The target is a hemerythrin domain-containing protein from Wohlfahrtiimonas, possibly a single domain of it: MKRDPRLIEFSREHHSALKLGLLIKNSDDLPLLIKEIKKAKGMLLNHFAEEETDLLSIMNEMNSPNLVAQFESDHKQLRAYLHQSELALDDVKAFGALLTSHSRFEEKELFQAIQAYWAETETGNQ

The starting binder is a nanobody, numbered sequentially rather than by an antibody scheme: QVQLVESGGGLVQAGDSLRLSCAASGRPIIYYAVGWFRQALGKEREFVAVINWRGDRTYYTDSVKGRFTISRDNAKNTVYLQMNSLKPEDTAVYYCARSLSVDIPLLLQAGGYTYWGQGTQVTVSS

Predicted complex (target, then binder):
Amino acid sequence: MKRDPRLIEFSREHHSALKLGLLIKNSDDLPLLIKEIKKAKGMLLNHFAEEETDLLSIMNEMNSPNLVAQFESDHKQLRAYLHQSELALDDVKAFGALLTSHSRFEEKELFQAIQAYWAETETGNQ
Amino acid sequence: QVQLVESGGGLVQAGDSLRLSCAASGRPIIYYAVGWFRQALGKEREFVAVINWRGDRTYYTDSVKGRFTISRDNAKNTVYLQMNSLKPEDTAVYYCARSLSVDIPLLLQAGGYTYWGQGTQVTVSS
């Protein structure tokens, strides 16, 4: 399914998140990884906040409690990592894995469900 | 940071016209349904008009039909409310708001909107 224009900017932010996740997966250089996470923190926190503002209400319109639960749980855990004052390498690796799986969940499951909902609702199908 | 800013309010006489603007910064307004609401002193905020994100569907509260026109200019990232034949009962603070919802009944209510401007005063003297 083609990405709906209303979600394209969120998808571009996911591209940046996936690049960071890949760097974390492929490196054990903790000082480098901490530097890159610090650089991304503002964008990631803003991304989570904007998704919560715009997309939670749509998920509730869809009556999709499983999507809401995963979305909120992932955001809570990702914020917890971003607000930790010290991150060991194991913490960084867990953060990167979750960032990757969360970004893929949104692209492959959440956004597909939202686009299907919008298409059905906008056409006025029974 | 996302912001919606209303402008174009002022003091006018009954029968005059005003055009309100709702200008967005941050995420493009072109992807959202945009509603205008108003709140007179001592009253609850009430629905005035909405335009869907495509711009091909508009709805108005009965008391403004034929006098007010909502429109969008996507190149300027702005939604307008043209208010003709103003009456003293149109006196209020006017707010714009945005939503990704496509559910029309929700868009006729303040609860269907997820981000709000700070308002512009319209005062119509007799």
């Amino acid at each position: 399914m083609k990405r709906d224009p209303r979600l394209i900017e969120f998808s571009r932010e996911h591209h940046s998140a996936l690049k960071l996740g890949l760097l974390i997966k492929n490196s054990d250089d903790l000082p480098l990884l901490i530097k890159e996470i610090k650089k991304a923190k503002g964008m990631l926190l803003n991304h989570f906040a904007e998704e919560e503002t715009d997309l939670l209400s749509i998920m509730n319109e869809m009556n999709s409690p499983n999507l809401v639960a995963q979305f909120e749980s992932d955001h809570k855990q990702l914020r917890a990592y971003l607000h930790q004052s010290e991150l060991a390498l194991d913490d960084v690796k867990a953060f990167g894995a979750l960032l990757t799986s969360h970004s893929r969940f949104e692209e492959k499951e959440l956004f597909q469900a939202i686009q299907a909902y919008w298409a059905e609702t906008e056409t006025g199908n029974q | 940071q996302v912001q919606l800013v209303e402008s174009g309010g002022g003091l006018v006489q009954a029968g005059d016209s005003l055009r309100l603007s709702c200008a967005a910064s941050g995420r493009p307004i072109i992807y959202y349904a945009v509603g205008w609401f108003r709140q007179a002193l001592g009253k609850e905020r009430e629905f005035v008009a909405v335009i869907n994100w495509r711009g091909d569907r508009t709805y108005y509260t009965d008391s403004v039909k034929g006098r007010f026109t909502i429109s969008r200019d996507n190149a300027k990232n702005t939604v307008y409310l043209q208010m003709n034949s103003l009456k003293p009962e149109d006196t209020a603070v006017y707010y714009c708001a945005r939503s990704l919802s496509v559910d029309i009944p929700l868009l006729l209510q303040a609860g269907g909107y997820t981000y709000w401007g700070q308002g512009t005063q319209v005062t119509v003297s007799s």

The site is mostly helical and rich in acids, including target E9, E13, E50, D54, E61 and E122. Among them lie the hydrophobic F10, I58 and W118, while P5 and R6 sit on a loop. The binder's CDR1 meets the target's N-terminal region and D54, CDR2 reaches R6 and E122, and CDR3 lies across D54, I58, E61 and W118.

All structures here are computed, and each substitution's effect is inferred from the modeled interface rather than measured. The starting binder is the first lead, and each design is built on and compared with the current lead.

The first design, S101T+D103N, alters CDR3, where S101 hydrogen-bonds to target E61 and D103 only grazes it. The variant shows better predicted binding and becomes the current lead. T101 keeps the hydrogen bond, and N103 brushes target E61, Y117 and T121. Removing a negative charge near E61 may help, though the two substitutions are not separated.

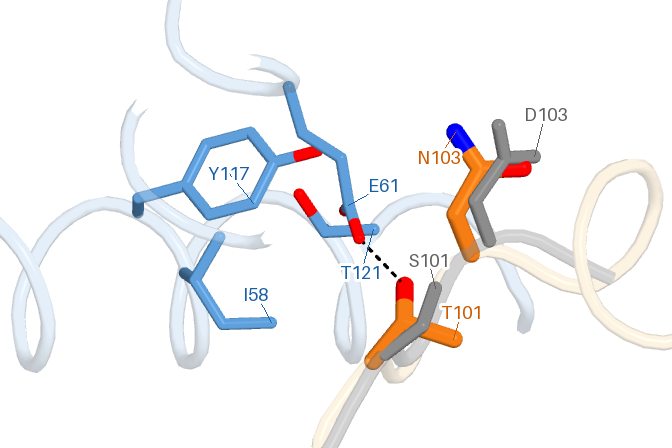
S101T+D103N near target I58, E61, Y117 and T121, with old side chains in gray, new ones in orange and target residues in blue. Dashes in these pictures mark polar contacts in a single prediction; only those that persist from model to model count as bonds in the text.

In R54Y+L100V, CDR2's R54 starts out salt-bridged to target E122. CDR3's L100 packs against target D54, I58 and W118, and its backbone hydrogen-bonds to W118. When the pair is modeled, the complex is destabilized. Y54 finds no stable partner, while V100 keeps leucine's contacts. The lost charge pair or valine's shorter reach could be responsible.

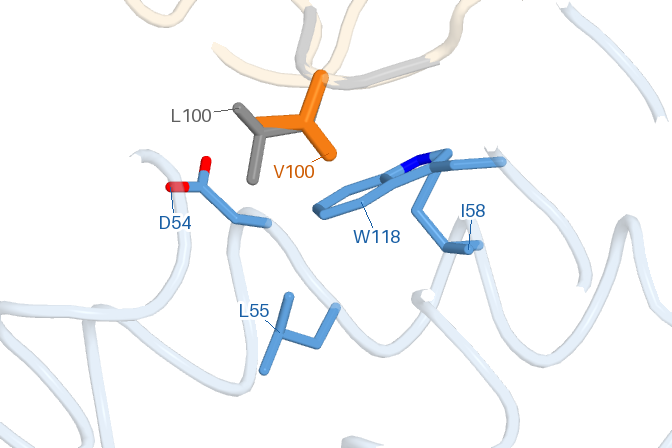
L100V beside target D54, L55, I58 and W118.

R57Q+T101K replaces CDR2's R57, which rests on target N125 and hydrogen-bonds to its backbone, along with T101, the partner of target E61. Introducing both lowers predicted affinity. Q57 hardly reaches N125. K101 salt-bridges to E61 and hydrogen-bonds to target S57, but binder R54 loses its bridge to E122. A new charge pair does not guarantee a net gain.

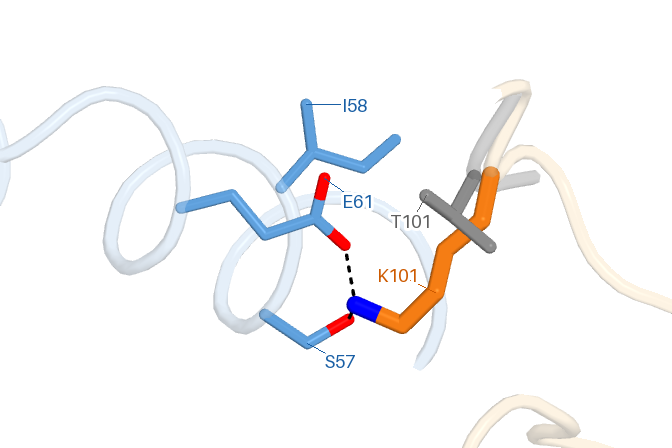
T101K beside target S57, I58 and E61.

P28S+Y32K changes CDR1, where P28 skims target E9 and Y32 both packs and hydrogen-bonds with target D54. Judged against the current lead, it confers greatly diminished predicted binding. S28 still skims E9, but K32 holds no contact, and the binder's R54 bridge is lost. Lysine apparently cannot replace the ring and hydroxyl, even beside an acid; losing proline may also loosen the loop.

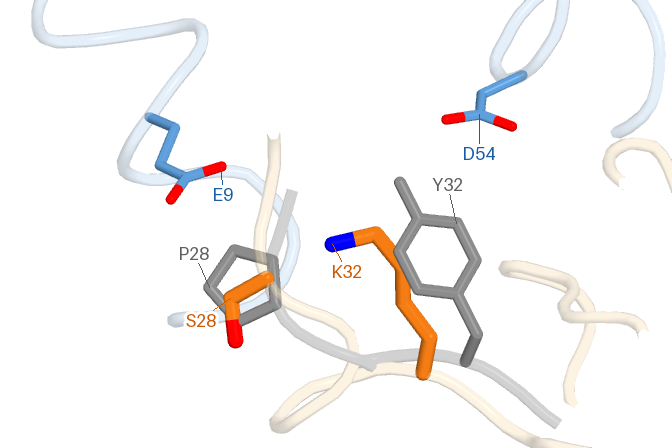
P28S+Y32K near target E9 and D54.

Y31F+R98I involves CDR1's Y31, lying against target P5 and R6, and CDR3's R98, salt-bridged to target D54. In silico, affinity declines. F31 packs as tyrosine did, whereas I98 makes no lasting contact and binder R27 loses its bridge to target E9. The missing charge pairs are the likeliest cost.

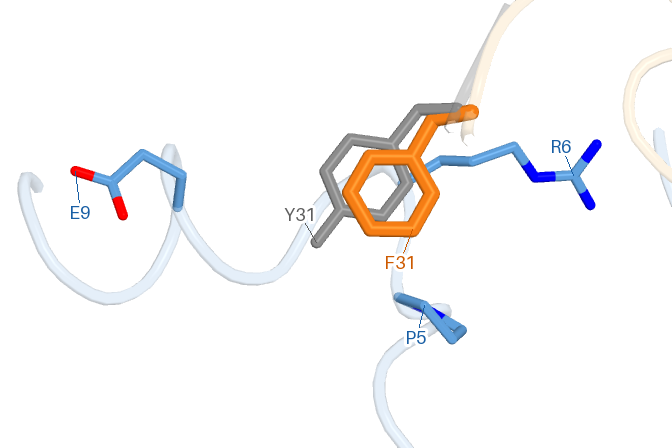
Y31F beside target P5, R6 and E9.

In W53Q+V102H, CDR2's W53 initially packs on target R6 and hydrogen-bonds to E122. CDR3's V102 sits against target W118, T121 and E122, with a backbone hydrogen bond to N125. Predicted binding worsens sharply. The model cannot place this binder reliably, so no new contacts can be read. Making two packing residues more polar plausibly removes too much support.

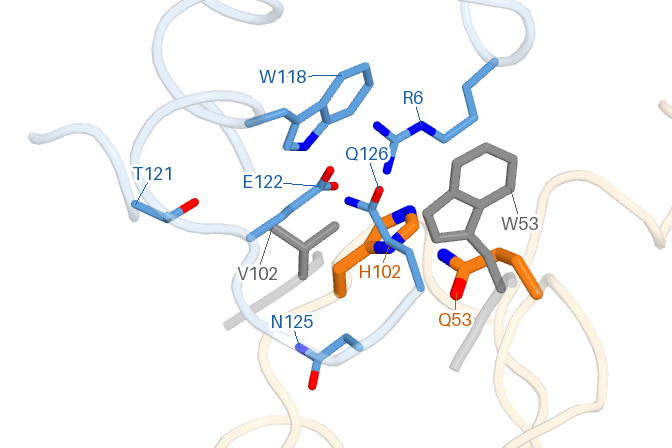
W53Q+V102H near target R6, W118, T121, E122 and N125.

I30R+Y31N returns to CDR1, where I30 has no regular partner and Y31 covers target P5 and R6. The variant shows better predicted binding and becomes the current lead. R30 salt-bridges to target E9, while N31 hydrogen-bonds to E9 and still packs on R6. Binder R27 gives up its own E9 bridge, but two neighboring donors seem to serve this carboxylate better.

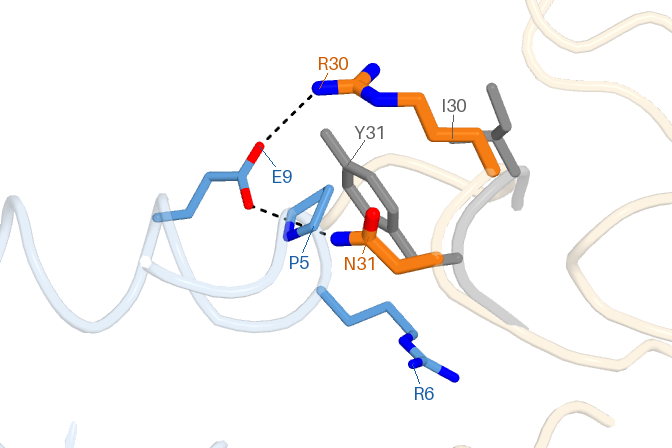
I30R+Y31N beside target P5, R6 and E9.

N31Y+N103D restores two starting residues, replacing N31 at target R6 and E9, and N103 on the fringe of target E61 and T121. The modeled complex is destabilized. Y31 regains P5 but makes no bond to E9, and the binder loses both R30's bridge and R57's contacts with target N125. D103 remains peripheral. Disrupted bonding to E9 is a likely cause, perhaps compounded by the restored negative charge.

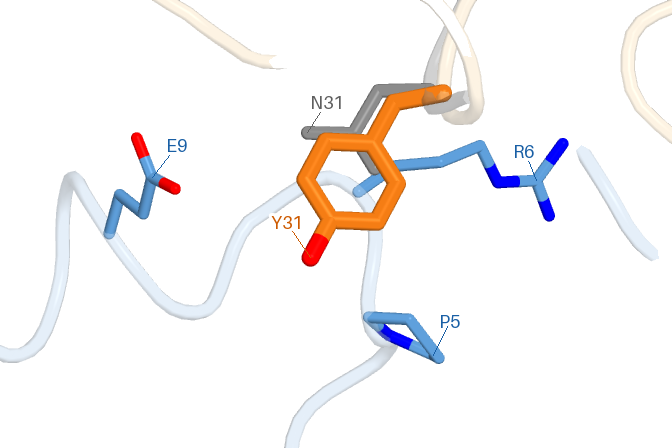
N31Y beside target P5, R6 and E9.

L100H+T101K changes the CDR3 neighbors that contact target D54, I58 and W118 (L100) and E61 (T101). Introducing them greatly lowers predicted affinity. H100 touches the same residues without the backbone bond to W118, and K101 packs on I58 and salt-bridges to E61. A polar ring probably suits this hydrophobic patch poorly, though K101 has now appeared in two weaker designs.

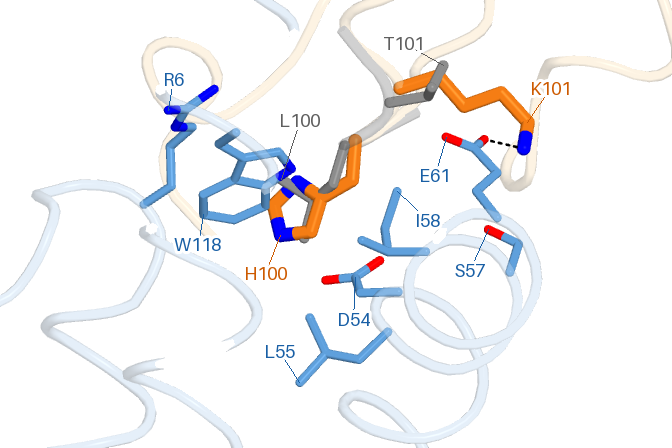
L100H+T101K near target D54, I58, E61 and W118.

N31E+R54S replaces N31, bonded to target E9, and R54, now only grazing target E122. Against the current lead, it confers diminished predicted binding. E31 retains packing on target R6, S54 has no steady partner, and both N31's hydrogen bond and R30's bridge to E9 disappear. A carboxylate here probably repels E9.

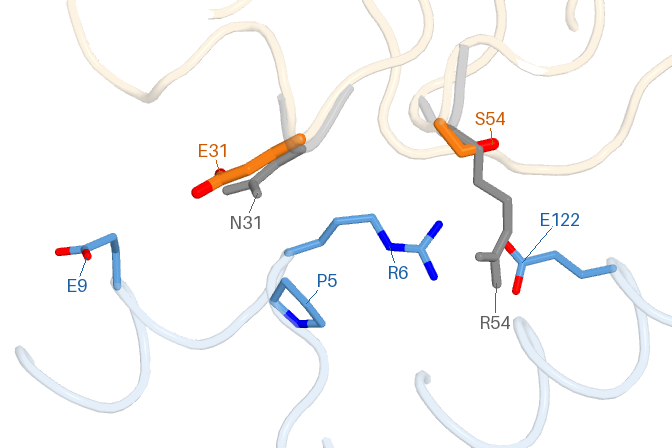
N31E+R54S near target P5, R6, E9 and E122.

V102T+L106G acts on CDR3, where V102 contacts target W118, T121, E122 and N125, and L106 leans on target E61. Computed affinity declines steeply. T102 keeps only E122, and G106 loses its contact. Binder L100's bond to W118 and R57's contacts with N125 also vanish, suggesting that these nonpolar side chains help seat the whole loop.

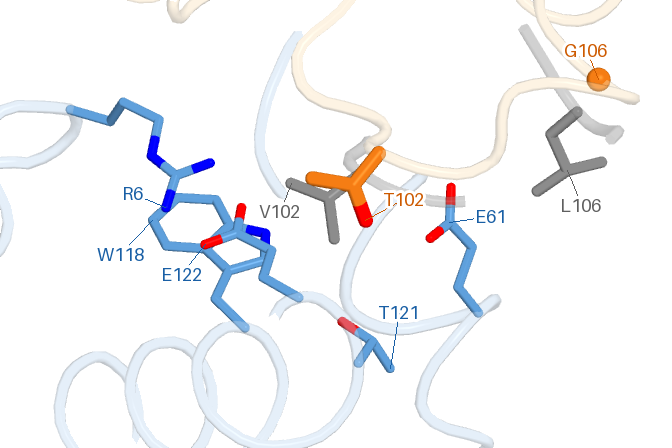
V102T+L106G near target E61, W118, T121 and E122.

In R27L+R57T, CDR1's R27 begins packed against target F10 and E50 and salt-bridged to E13 and E50, while R57 holds target N125. Predicted binding worsens greatly. L27 merely brushes E9 and E50, T57 loses N125, and binder R30 and N31 lose their bonds to E9. Leucine cannot pair with the acidic cluster, which probably unsettles CDR1.

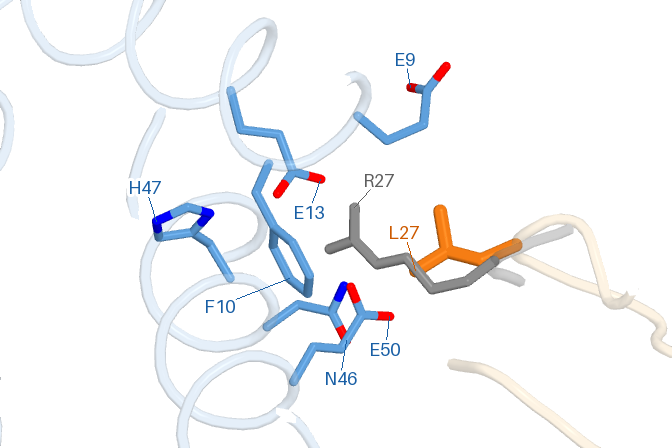
R27L near target E9, F10, E13 and E50.

L100M+V102I swaps the two CDR3 residues that pack against target W118. The variant shows essentially unchanged predicted binding, so the current lead stays. M100 keeps leucine's packing and adds target R6, though the backbone bond to W118 is absent. I102 reproduces valine's contacts. Both positions seem to tolerate slightly larger side chains that remain hydrophobic.

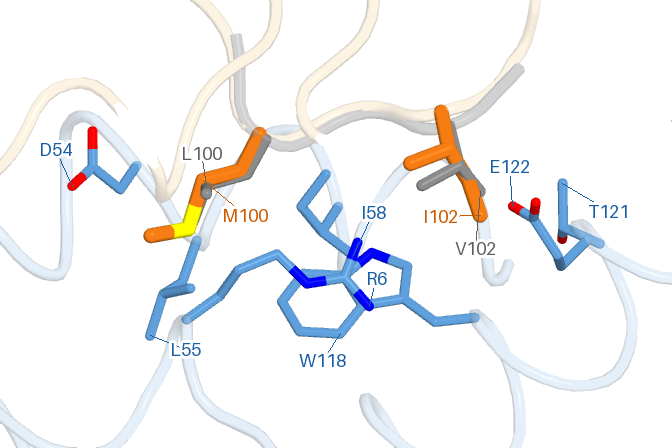
L100M+V102I near target R6, D54, I58, W118, T121 and E122.

Y32K+N103R replaces Y32, bonded to target D54, and N103, in light contact with target E61 and T121. When modeled, the complex is destabilized. R103 packs on E61 without forming a salt bridge. K32 leaves D54 and only skims target R6 and E9, while binder R30 and N31 lose their E9 bonds. Both designs containing K32 suggest that tyrosine helps position CDR1.

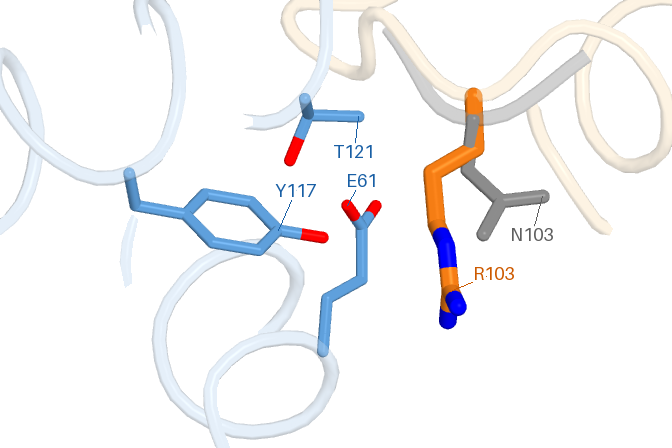
N103R beside target E61, Y117 and T121.

N31S+R57L changes the residues that hydrogen-bond to target E9 and N125, respectively. Introducing them keeps predicted affinity about level, and the current lead stays. S31 packs on target R6 without bonding to E9, and L57 lets go of N125. Neither hydrogen bond appears essential, perhaps because binder R30 keeps its bridge to E9.

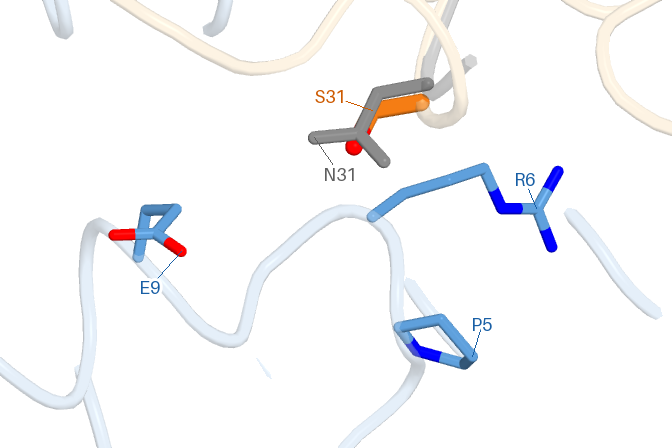
N31S beside target P5, R6 and E9.

R57S+Y113M pairs R57, resting on target N125, with CDR3's Y113, which has no consistent target contact. Judged against the current lead, it confers improved predicted binding and takes its place. Neither binder S57 nor M113 engages the target steadily, so the contacts do not explain the gain.

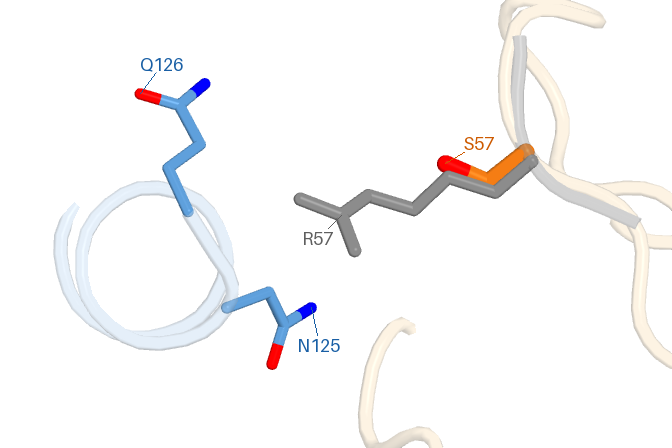
R57S near target N125 and Q126.

N31Y+A33S changes CDR1's N31, at target R6 and E9, and A33, which makes no regular contact. In silico, affinity declines relative to the current lead. Y31 packs on target P5 and R6, and S33 adds no contact. Binder R27 regains its bridge to E9, but R30's is lost, as with the earlier N31Y. A bulky ring at 31 seems to interfere with R30.

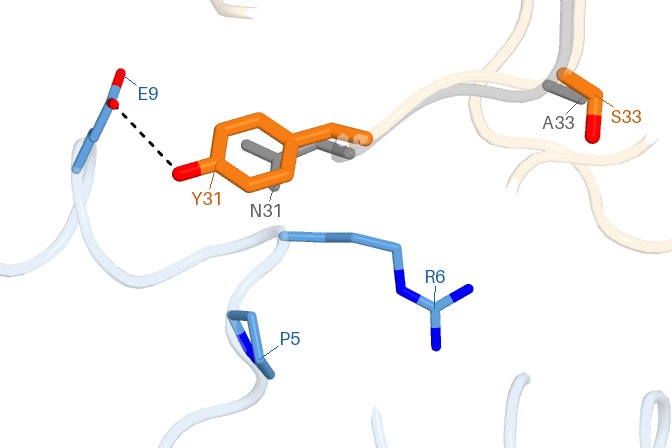
N31Y+A33S near target P5, R6 and E9.

The best design overall carries I30R+Y31N+R57S+S101T+D103N+Y113M. Its interface is modeled with confidence, and its predicted binding is far better than the starting binder's: QVQLVESGGGLVQAGDSLRLSCAASGRPIRNYAVGWFRQALGKEREFVAVINWRGDSTYYTDSVKGRFTISRDNAKNTVYLQMNSLKPEDTAVYYCARSLTVNIPLLLQAGGMTYWGQGTQVTVSS

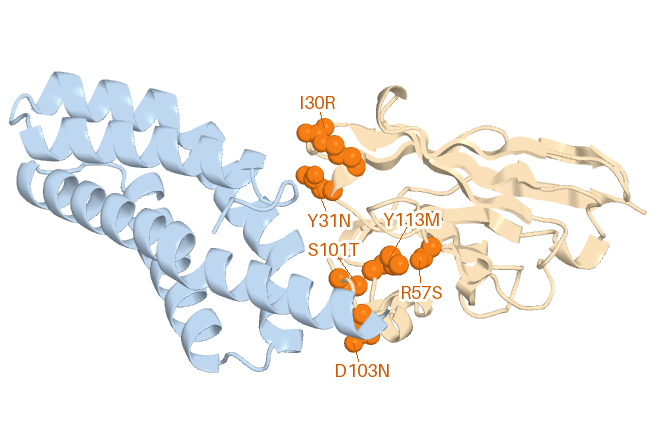
The final complex, with the target in pale blue, the binder in pale orange and side chains that differ from the start as orange spheres.

The predictions favor a binder that pairs precisely with this target's acids while covering its hydrophobic patch, although paired substitutions leave individual contributions uncertain. In CDR1, that means arginine at 27 for target E13 and E50, arginine at 30 for E9, and a small, neutral polar residue such as asparagine or serine at 31. Target D54 is best served by binder Y32 and R98, and target R6 and E122 by binder W53.

In CDR3, the models favor leucine or methionine at 100 and valine or isoleucine at 102, both against target W118. Near target E61, they favor threonine at 101, neutral asparagine at 103 and leucine at 106. Binder position 57 need not contact the target.

The predictions argue against polar residues at 100 or 102, tyrosine or glutamate at 31 beside R30, and removing the arginine at 27, 54 or 98. Positive charge alone is not enough on this acidic surface: every design with lysine at 32 or 101 is predicted to bind worse.